# Minibinder design against group-specific protein from Bacillales

Target sequence: MFDPTIFENLKVGFENYVYDLDNLSKEVEVVDRQDILDMAVMERKFSITFHLSLLEAVKAEIVLKSSVKDLAAEILESPDGKPGCSLFIYFYKQVHQVEEECKTIQALVEKIWDQEKKPIQTLSFVHDQKPVVFENRIEVSFNRQINEEQMGDIPELIDYVLHTLEQLHKV

Starting binder sequence: HRRRLSPETKREVERIADAYADYLKRRYGFTPGERDRLAAGARRTLLSLLEEYSPEDAARLLRYFGRTADRFEAQR

Predicted starting complex, target first:
């Protein structure tokens, strides 16, 4: 059993809310889940990937990461530290008219999230695949780490994710 | 302002990183190549930690992570 930690409590909070949207309200469908410990980088990663029910073309991924450095103040019992986890939100959408769609997506995501860090779009494609299809990974990240003080904000955060999925589906 | 590492601190970093990697190799049966990657990762992590923490505290952090890894793997 894991020790109670900032990471574990946040993971449970995100996981429970998303699975309730899947199992109880049927608003989303979960398609992937990862809980990984990387011994070389000394990092824990949780991710959960889902799409709106019946609208599988655009997916969202919530990623929670914590490294030994992120938790140093908690582990060392340092009164001056503020341990936390890194939160990332990714959206995955196929893009055909790259210049036009990416510009629209950039403006849309910037408006919804209004974060100091601007969204980053990374395009990829399978070499030699015909016709060429670009997979766009859209990253929303935050300047500050989160801790258990943000447990109550998880529902609103996920509502922003659902809204973003709805809007990206219309692009 | 980043601190310069003394030769003594550089040796301590190598010792701690090797202890971490050797422990994991024994505990989980990693290959020598995987052990070397673990040691390299541990060294990079230690160097980053030393920007804010003493070598003693950095070593405590790596030992703590090793115990966390044991608990994680025990539940798989």
């Amino acid at each position: 059993m894991f020790d109670p930690t900032i990471f574990e409590n946040l993971k449970v909070g995100f996981e429970n809310y998303v699975y309730d949207l899947d199992n109880l309200s049927k608003e989303v469908e979960v398609v992937d889940r990862q809980d990984i410990l990387d011994m070389a980088v000394m990092e824990r990663k949780f991710s959960i990937t889902f799409h709106l029910s019946l609208l599988e073309a655009v997916k969202a991924e919530i990623v929670l990461k914590s490294s030994v450095k992120d938790l140093a103040a908690e582990i060392l019992e340092s009164p001056d530290g503020k341990p936390g986890c890194s939160l990332f939100i990714y959206f995955y959408k196929q893009v055909h008219q790259v210049e036009e769609e990416c510009k629209t997506i950039q403006a849309l995501v910037e408006k919804i999230w209004d974060q100091e860090k601007k969204p980053i779009q990374t395009l990829s494609f399978v070499h030699d695949q015909k016709p060429v299809v670009f997979e766009n990974r859209i990253e929303v990240s935050f300047n500050r780490q989160i801790n258990e003080e943000q447990m109550g904000d998880i529902p609103e955060l996920i509502d922003y994710v659902l809204h973003t999925l709805e809007q990206l589906h219309k692009v | 302002h980043r601190r310069r590492l003394s030769p003594e601190t550089k040796r301590e970093v190598e010792r701690i990183a090797d202890a971490y990697a050797d422990y994991l190799k024994r505990r989980y049966g990693f290959t020598p190549g995987e052990r070397d990657r673990l040691a390299a990762g541990a060294r990079r992590t230690l160097l980053s930690l030393l920007e804010e923490y003493s070598p003693e505290d950095a070593a405590r952090l790596l030992r703590y992570f090793g115990r966390t890894a044991d608990r994680f793997e025990a539940q798989r």

All structures and binding effects described here are computed, and none has been measured.

## 1. Y64R

Binder Y64, in helix 3, packs against target I75. Y64R is predicted to make the binder stickier toward the target, so this candidate becomes the parent sequence.

R64 keeps the I75 contact, and the pose shifts. Binder T45 gains a hydrogen bond to the backbone of target A40, and binder Y20 picks up packing against target F2 and M39. A few contacts go, including the hydrogen bond from binder S48 to target K69. Arginine's flexible stem may preserve the packing while letting the binder settle differently.

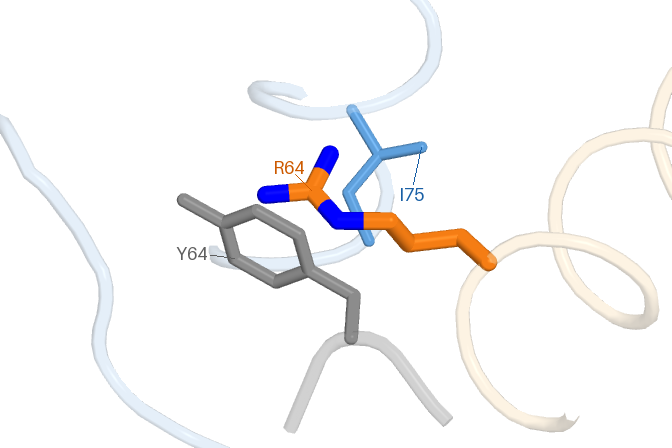
Y64R beside target I75, with the old binder laid onto the new pose, the old side chain gray, the new one orange and target residues blue. The close-ups each come from a single predicted structure, whose polar contacts are dashed; a bond that most other predictions lack is treated as absent in the text.

## 2. A42I

Binder A42, in helix 2, only grazes target A40 and M42. With A42I, predicted binding deteriorates sharply versus the parent sequence.

The candidate has no reliable pose. A branched side chain probably needs more room than this spot offers.

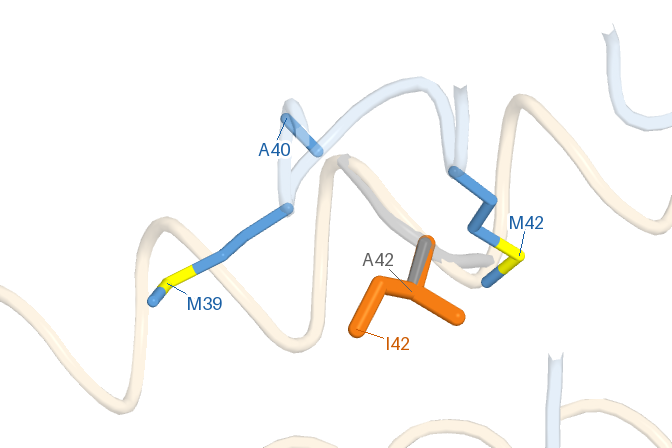
A42I laid onto the earlier pose, near target M39, A40 and M42.

## 3. A42I+L61I

This candidate pairs A42I, beside target A40 and M42, with a replacement of binder L61, which rests on target A72, I75 and L76 from helix 3. The predicted consequence for complex formation is a large loss.

The binder's placement is again uncertain. A42I alone has the same effect, so the pair says little about L61I.

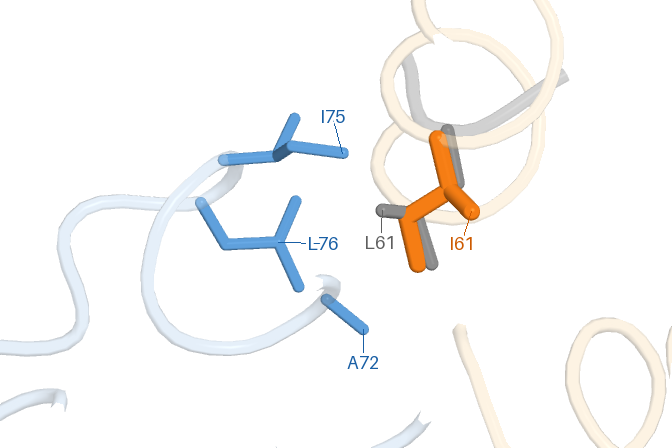
L61I with target A72, I75 and L76.

## 4. L61F

Binder L61 sits against the hydrophobic patch of target A72, I75 and L76. Per the model, L61F probably lowers affinity substantially.

No dependable pose emerges. Phenylalanine is also hydrophobic, so the likely difficulty is fitting its broad, rigid ring against the target helix.

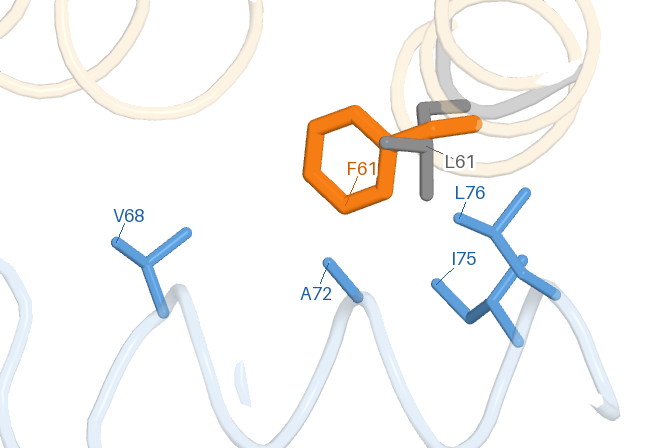
L61F with target V68, A72, I75 and L76.

## 5. L47E+R60Q

Binder L47, in helix 2, has no consistent contact with the target. Binder R60, in helix 3, packs against target L76 and hydrogen-bonds to its backbone. The L47E+R60Q variant shows a large loss in predicted affinity.

Q60 keeps the packing without the hydrogen bond, and E47 makes no lasting contact. The missing bond could matter in this pose, or the new charge could unsettle helix 2, but the two effects cannot be separated.

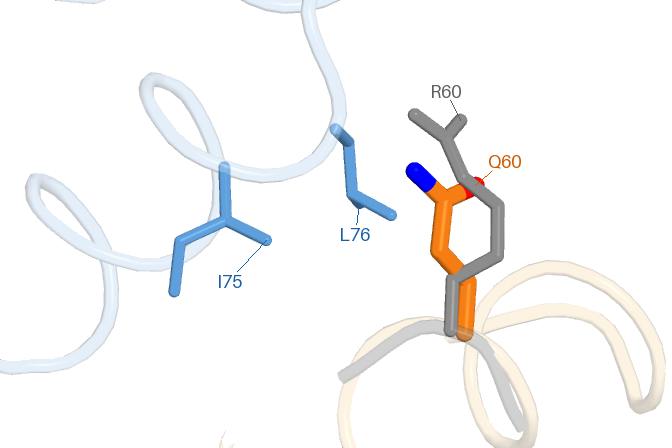
R60Q with target I75 and L76.

## 6. L61R

Binder L61 covers target A72, I75 and L76. L61R is predicted to leave the binder far less sticky toward the target.

The model cannot place this candidate with confidence. Burying a charged group against these nonpolar side chains is probably costly.

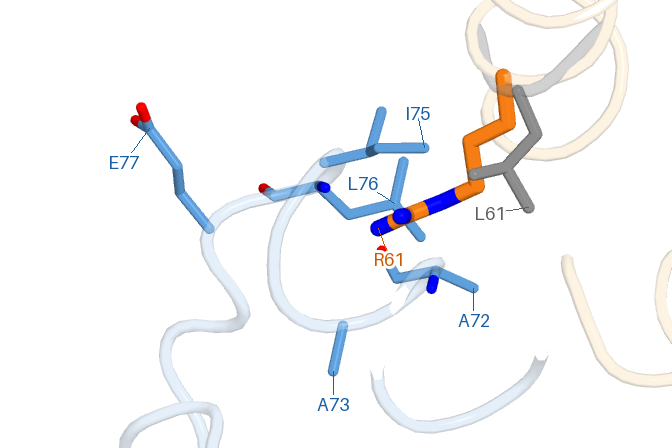
L61R laid onto the earlier pose, near target A72, A73, I75, L76 and E77.

## 7. T45E+R60H

Binder T45, in helix 2, hydrogen-bonds to the backbone of target A40 and packs against target V41 and V68. Binder R60 bonds to the backbone of target L76 and leans on that residue. With both replaced, computed binding falls far below that of the parent sequence.

No trustworthy pose is found. Glutamate would bring charge between two valines, and histidine lacks arginine's reach, so either could be responsible.

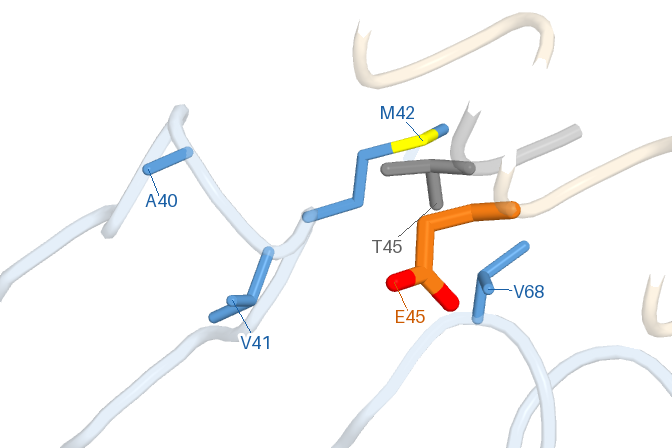
T45E with target A40, V41, M42 and V68.

## 8. L49I

Binder L49, in helix 2, lies against target V68, K69 and A72. For complex formation, L49I brings a large predicted loss.

The pose becomes uncertain, although the two side chains are the same size. Isoleucine branches closer to the backbone, which may spoil the fit here or strain the helix.

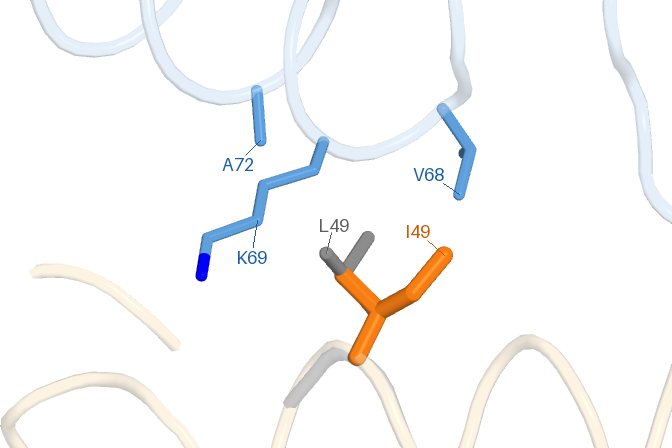
L49I laid onto the earlier pose, near target V68, K69 and A72.

## 9. L24F

Binder L24, in helix 1, touches target M39. According to the model, L24F probably lowers affinity.

F24 still touches M39, but the pose shifts and binder Y20 and Y28 stop packing against that methionine. Contacts appear along helix 2, including binder R37 with target A40, yet apparently do not compensate. The larger ring may crowd its neighbors away from target M39.

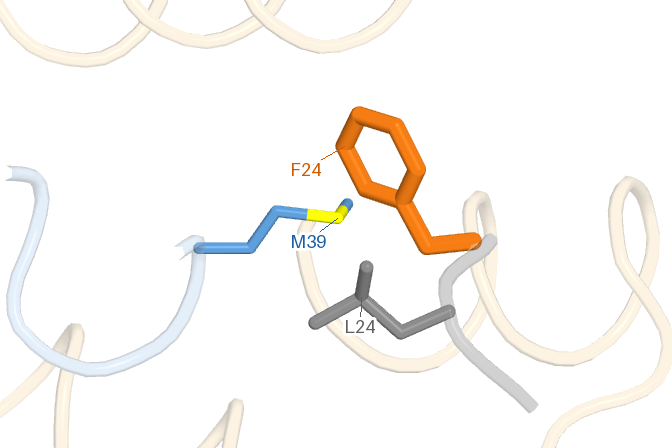
L24F beside target M39, with the old binder laid onto the new pose.

## 10. F72K

In the parent sequence's pose, binder F72 in helix 3 packs against target M1. The F72K variant has much lower predicted affinity.

K72 still reaches M1, while binder Y20 loses its packing against target M39. A charged, flexible lysine may be a poor substitute for a hydrophobic ring, though these small contact changes do not account for so large a drop.

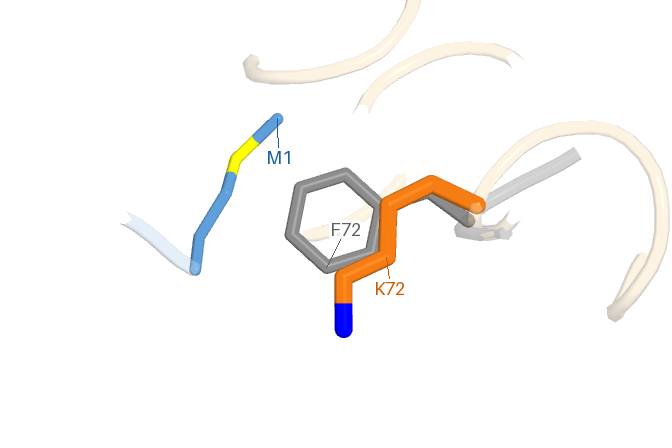
F72K with target M1.

## 11. T68D

Binder T68, in helix 3, just brushes target M1. T68D is expected to make the binder stickier toward the target, and the parent sequence now carries Y64R+T68D.

D68 lightly touches target T5, L37 and L71 in a shifted pose. Binder L61 gains packing against target L71, and binder T45 regains target M42 while giving up its bond to the backbone of target A40. Binder S48 bonds to target K69 again, and binder Y20 loses some packing. Since the aspartate touches so little, the benefit probably comes from this repositioning.

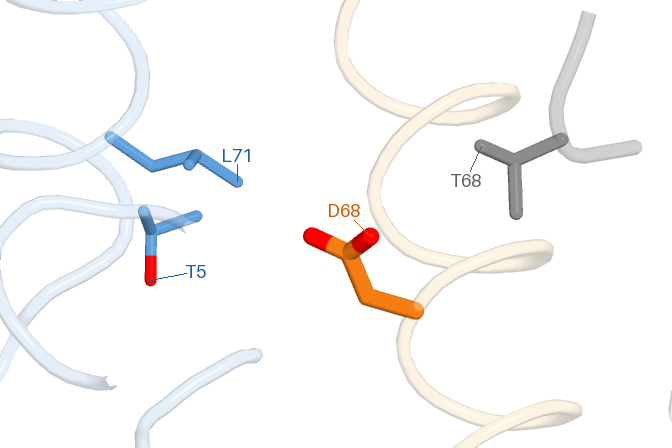
T68D near target T5 and L71, with the old binder laid onto the new pose.

## 12. D57K+L61F

In helix 3, binder D57 packs against target L76, and binder L61 now rests on target L71 and A72. With D57K+L61F, modelled binding deteriorates greatly versus the parent sequence.

The candidate lacks a reliable pose. This echoes L61F alone and suggests that the ring still fits poorly, although the charge reversal at binder position 57 may contribute.

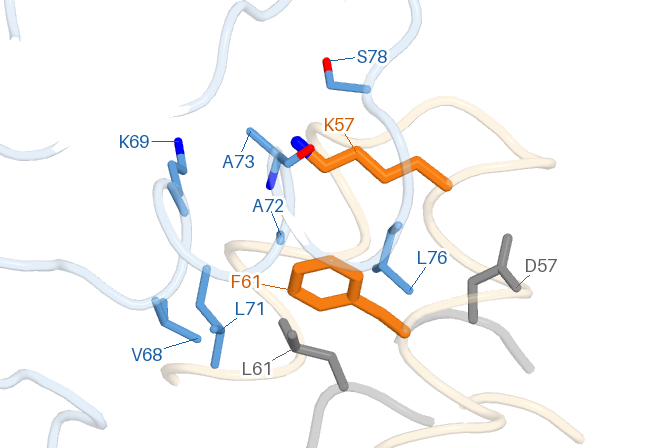
D57K+L61F laid onto the earlier pose, near target V68, K69, L71, A72, A73, L76 and S78.

## 13. Y53A+D68F

Binder Y53, in the loop after helix 2, packs against target A72, L76 and S78, while binder D68 skims target T5, L37 and L71. The computed effect on complex formation is a large loss.

The model settles on no clear pose. Y53A removes a broad packing surface and D68F adds bulk close to the target, and either could disrupt the fit.

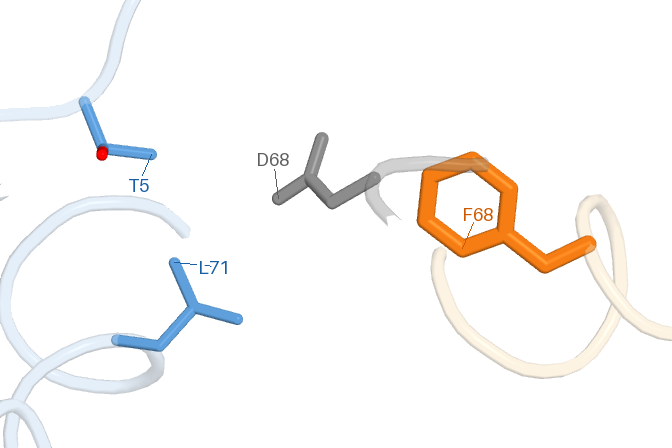
D68F laid onto the earlier pose, near target T5 and L71.

## 14. D68N+E73W

Binder D68 makes glancing contact with target T5, L37 and L71, and binder E73, also in helix 3, packs against target M39. Per the model, this pair probably reduces affinity a great deal.

N68 instead grazes target F2, D3 and P4, while W73 stays on target M39. Binder R76 gains a salt bridge with target D35 but comes near the like charge of target R44. Binder R64 loses a hydrogen bond to the backbone of target D3, and binder T45 and L61 lose packing against target V68 and L71, respectively. These losses may explain the drop, but cannot be assigned to either replacement.

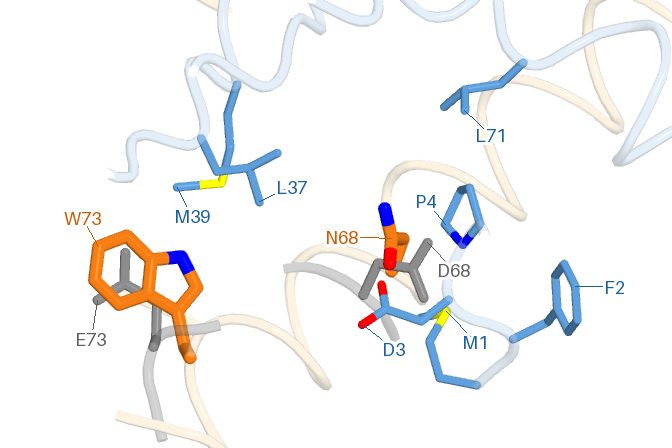
D68N+E73W with target M1, F2, D3, P4, L37, M39 and L71.

## 15. D70E

Binder D70, in helix 3, makes no lasting contact with the target. D70E is predicted to render the binder much less sticky.

E70 makes none either, yet binder R64 loses its bond to the backbone of target D3, and binder A69 leaves target L37. The effect appears indirect, and the contacts do not show why a slightly longer side chain causes it.

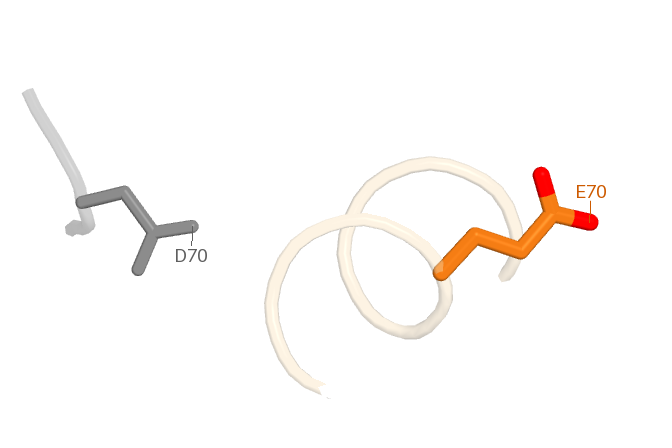
D70E with the old binder laid onto the new pose and no target residue close enough to draw.

## 16. R60Q+L61I

Binder R60 now only brushes target I75 and L76, and binder L61 packs against target L71 and A72. With R60Q+L61I, predicted binding improves over the parent sequence, and both replacements are carried forward.

Q60 keeps the light contacts, while I61 spans target L71, A72, I75 and L76. Binder L49 gains packing against target K69 and binder R64 against target L71, though binder F65 leaves target M39. Fuller coverage of the hydrophobic patch is a plausible reason, but neither replacement is tested alone. Both appeared earlier in poorly scoring pairs, so their partners or the pose may matter: here R60 has no hydrogen bond to lose.

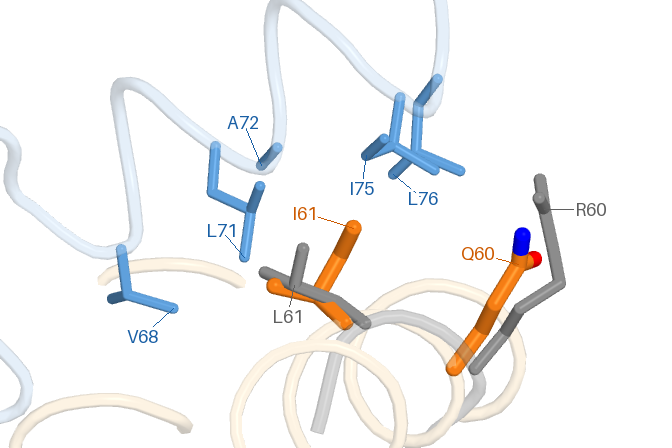
R60Q+L61I with target V68, L71, A72, I75 and L76.

## 17. E52Y+E73W

Binder E52, in helix 2, has no persistent contact with the target, and binder E73 lies against target M39. This variant shows a loss in predicted affinity.

Y52 remains out of steady contact, and W73 keeps target M39. Binder F65 regains that methionine, but binder R64 loses target I75 and binder A69 loses target L37. Both candidates containing E73W fare worse, hinting that its bulk disturbs helix 3, though it is never tested alone.

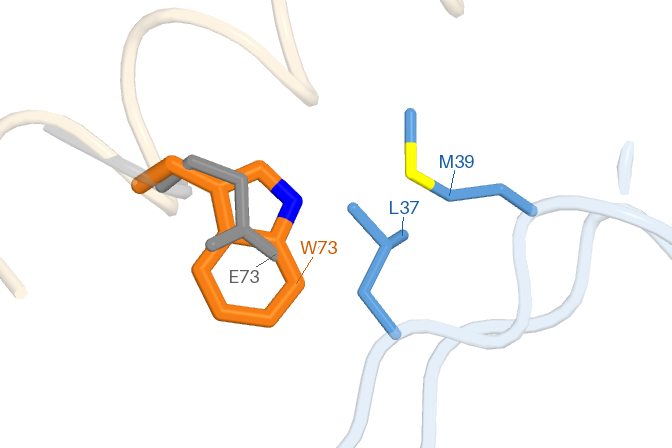
E73W with target L37 and M39.

## What the predictions favor

The best design carries R60Q+L61I+Y64R+T68D. It has a confidently modelled interface and is predicted to bind far better than the starting binder.

Final binder sequence: HRRRLSPETKREVERIADAYADYLKRRYGFTPGERDRLAAGARRTLLSLLEEYSPEDAAQILRRFGRDADRFEAQR

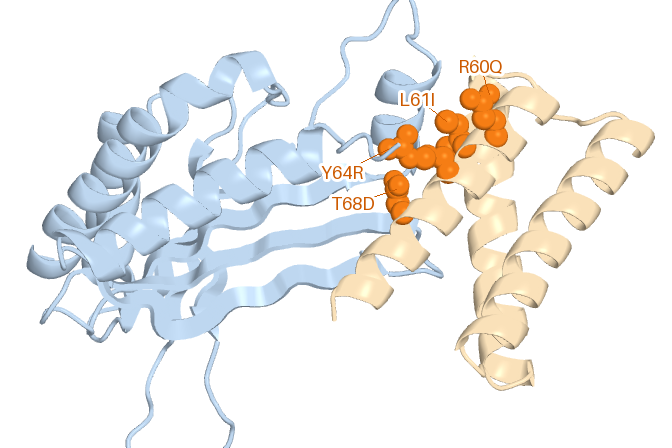
The final complex, with the target pale blue, the binder pale orange and side chains that differ from the start as orange spheres.

The predictions favor closely fitted hydrophobic side chains on two target surfaces. Around target M39 and M42, binder Y20, L24, Y28, F30, L38, T45, L62 and F65 supply the packing, and Y20 also hydrogen-bonds to the M39 backbone. Leucine is preferred to phenylalanine at binder position 24, and alanine to isoleucine at 42. On the target helix spanning V68 to L76, binder L49, Y53 and I61 cover nonpolar surface. Position 49 favors leucine over isoleucine, while 61 accepts either in the right setting but disfavors phenylalanine and arginine.

Nearby, binder F72 ends up against target D35, I36, L37 and R44, and its ring is preferred to lysine. Charged residues suit other positions in helix 3: binder R64 packs against target L71 and I75 while bonding to the backbone of target D3, binder R71 forms a salt bridge with target E8, and aspartate is favored over threonine at binder position 68.

The predictions argue against adding bulk at snug positions or burying charge in the hydrophobic patch. They also counsel caution with conservative replacements away from the target, since even D70E brings a large computed loss.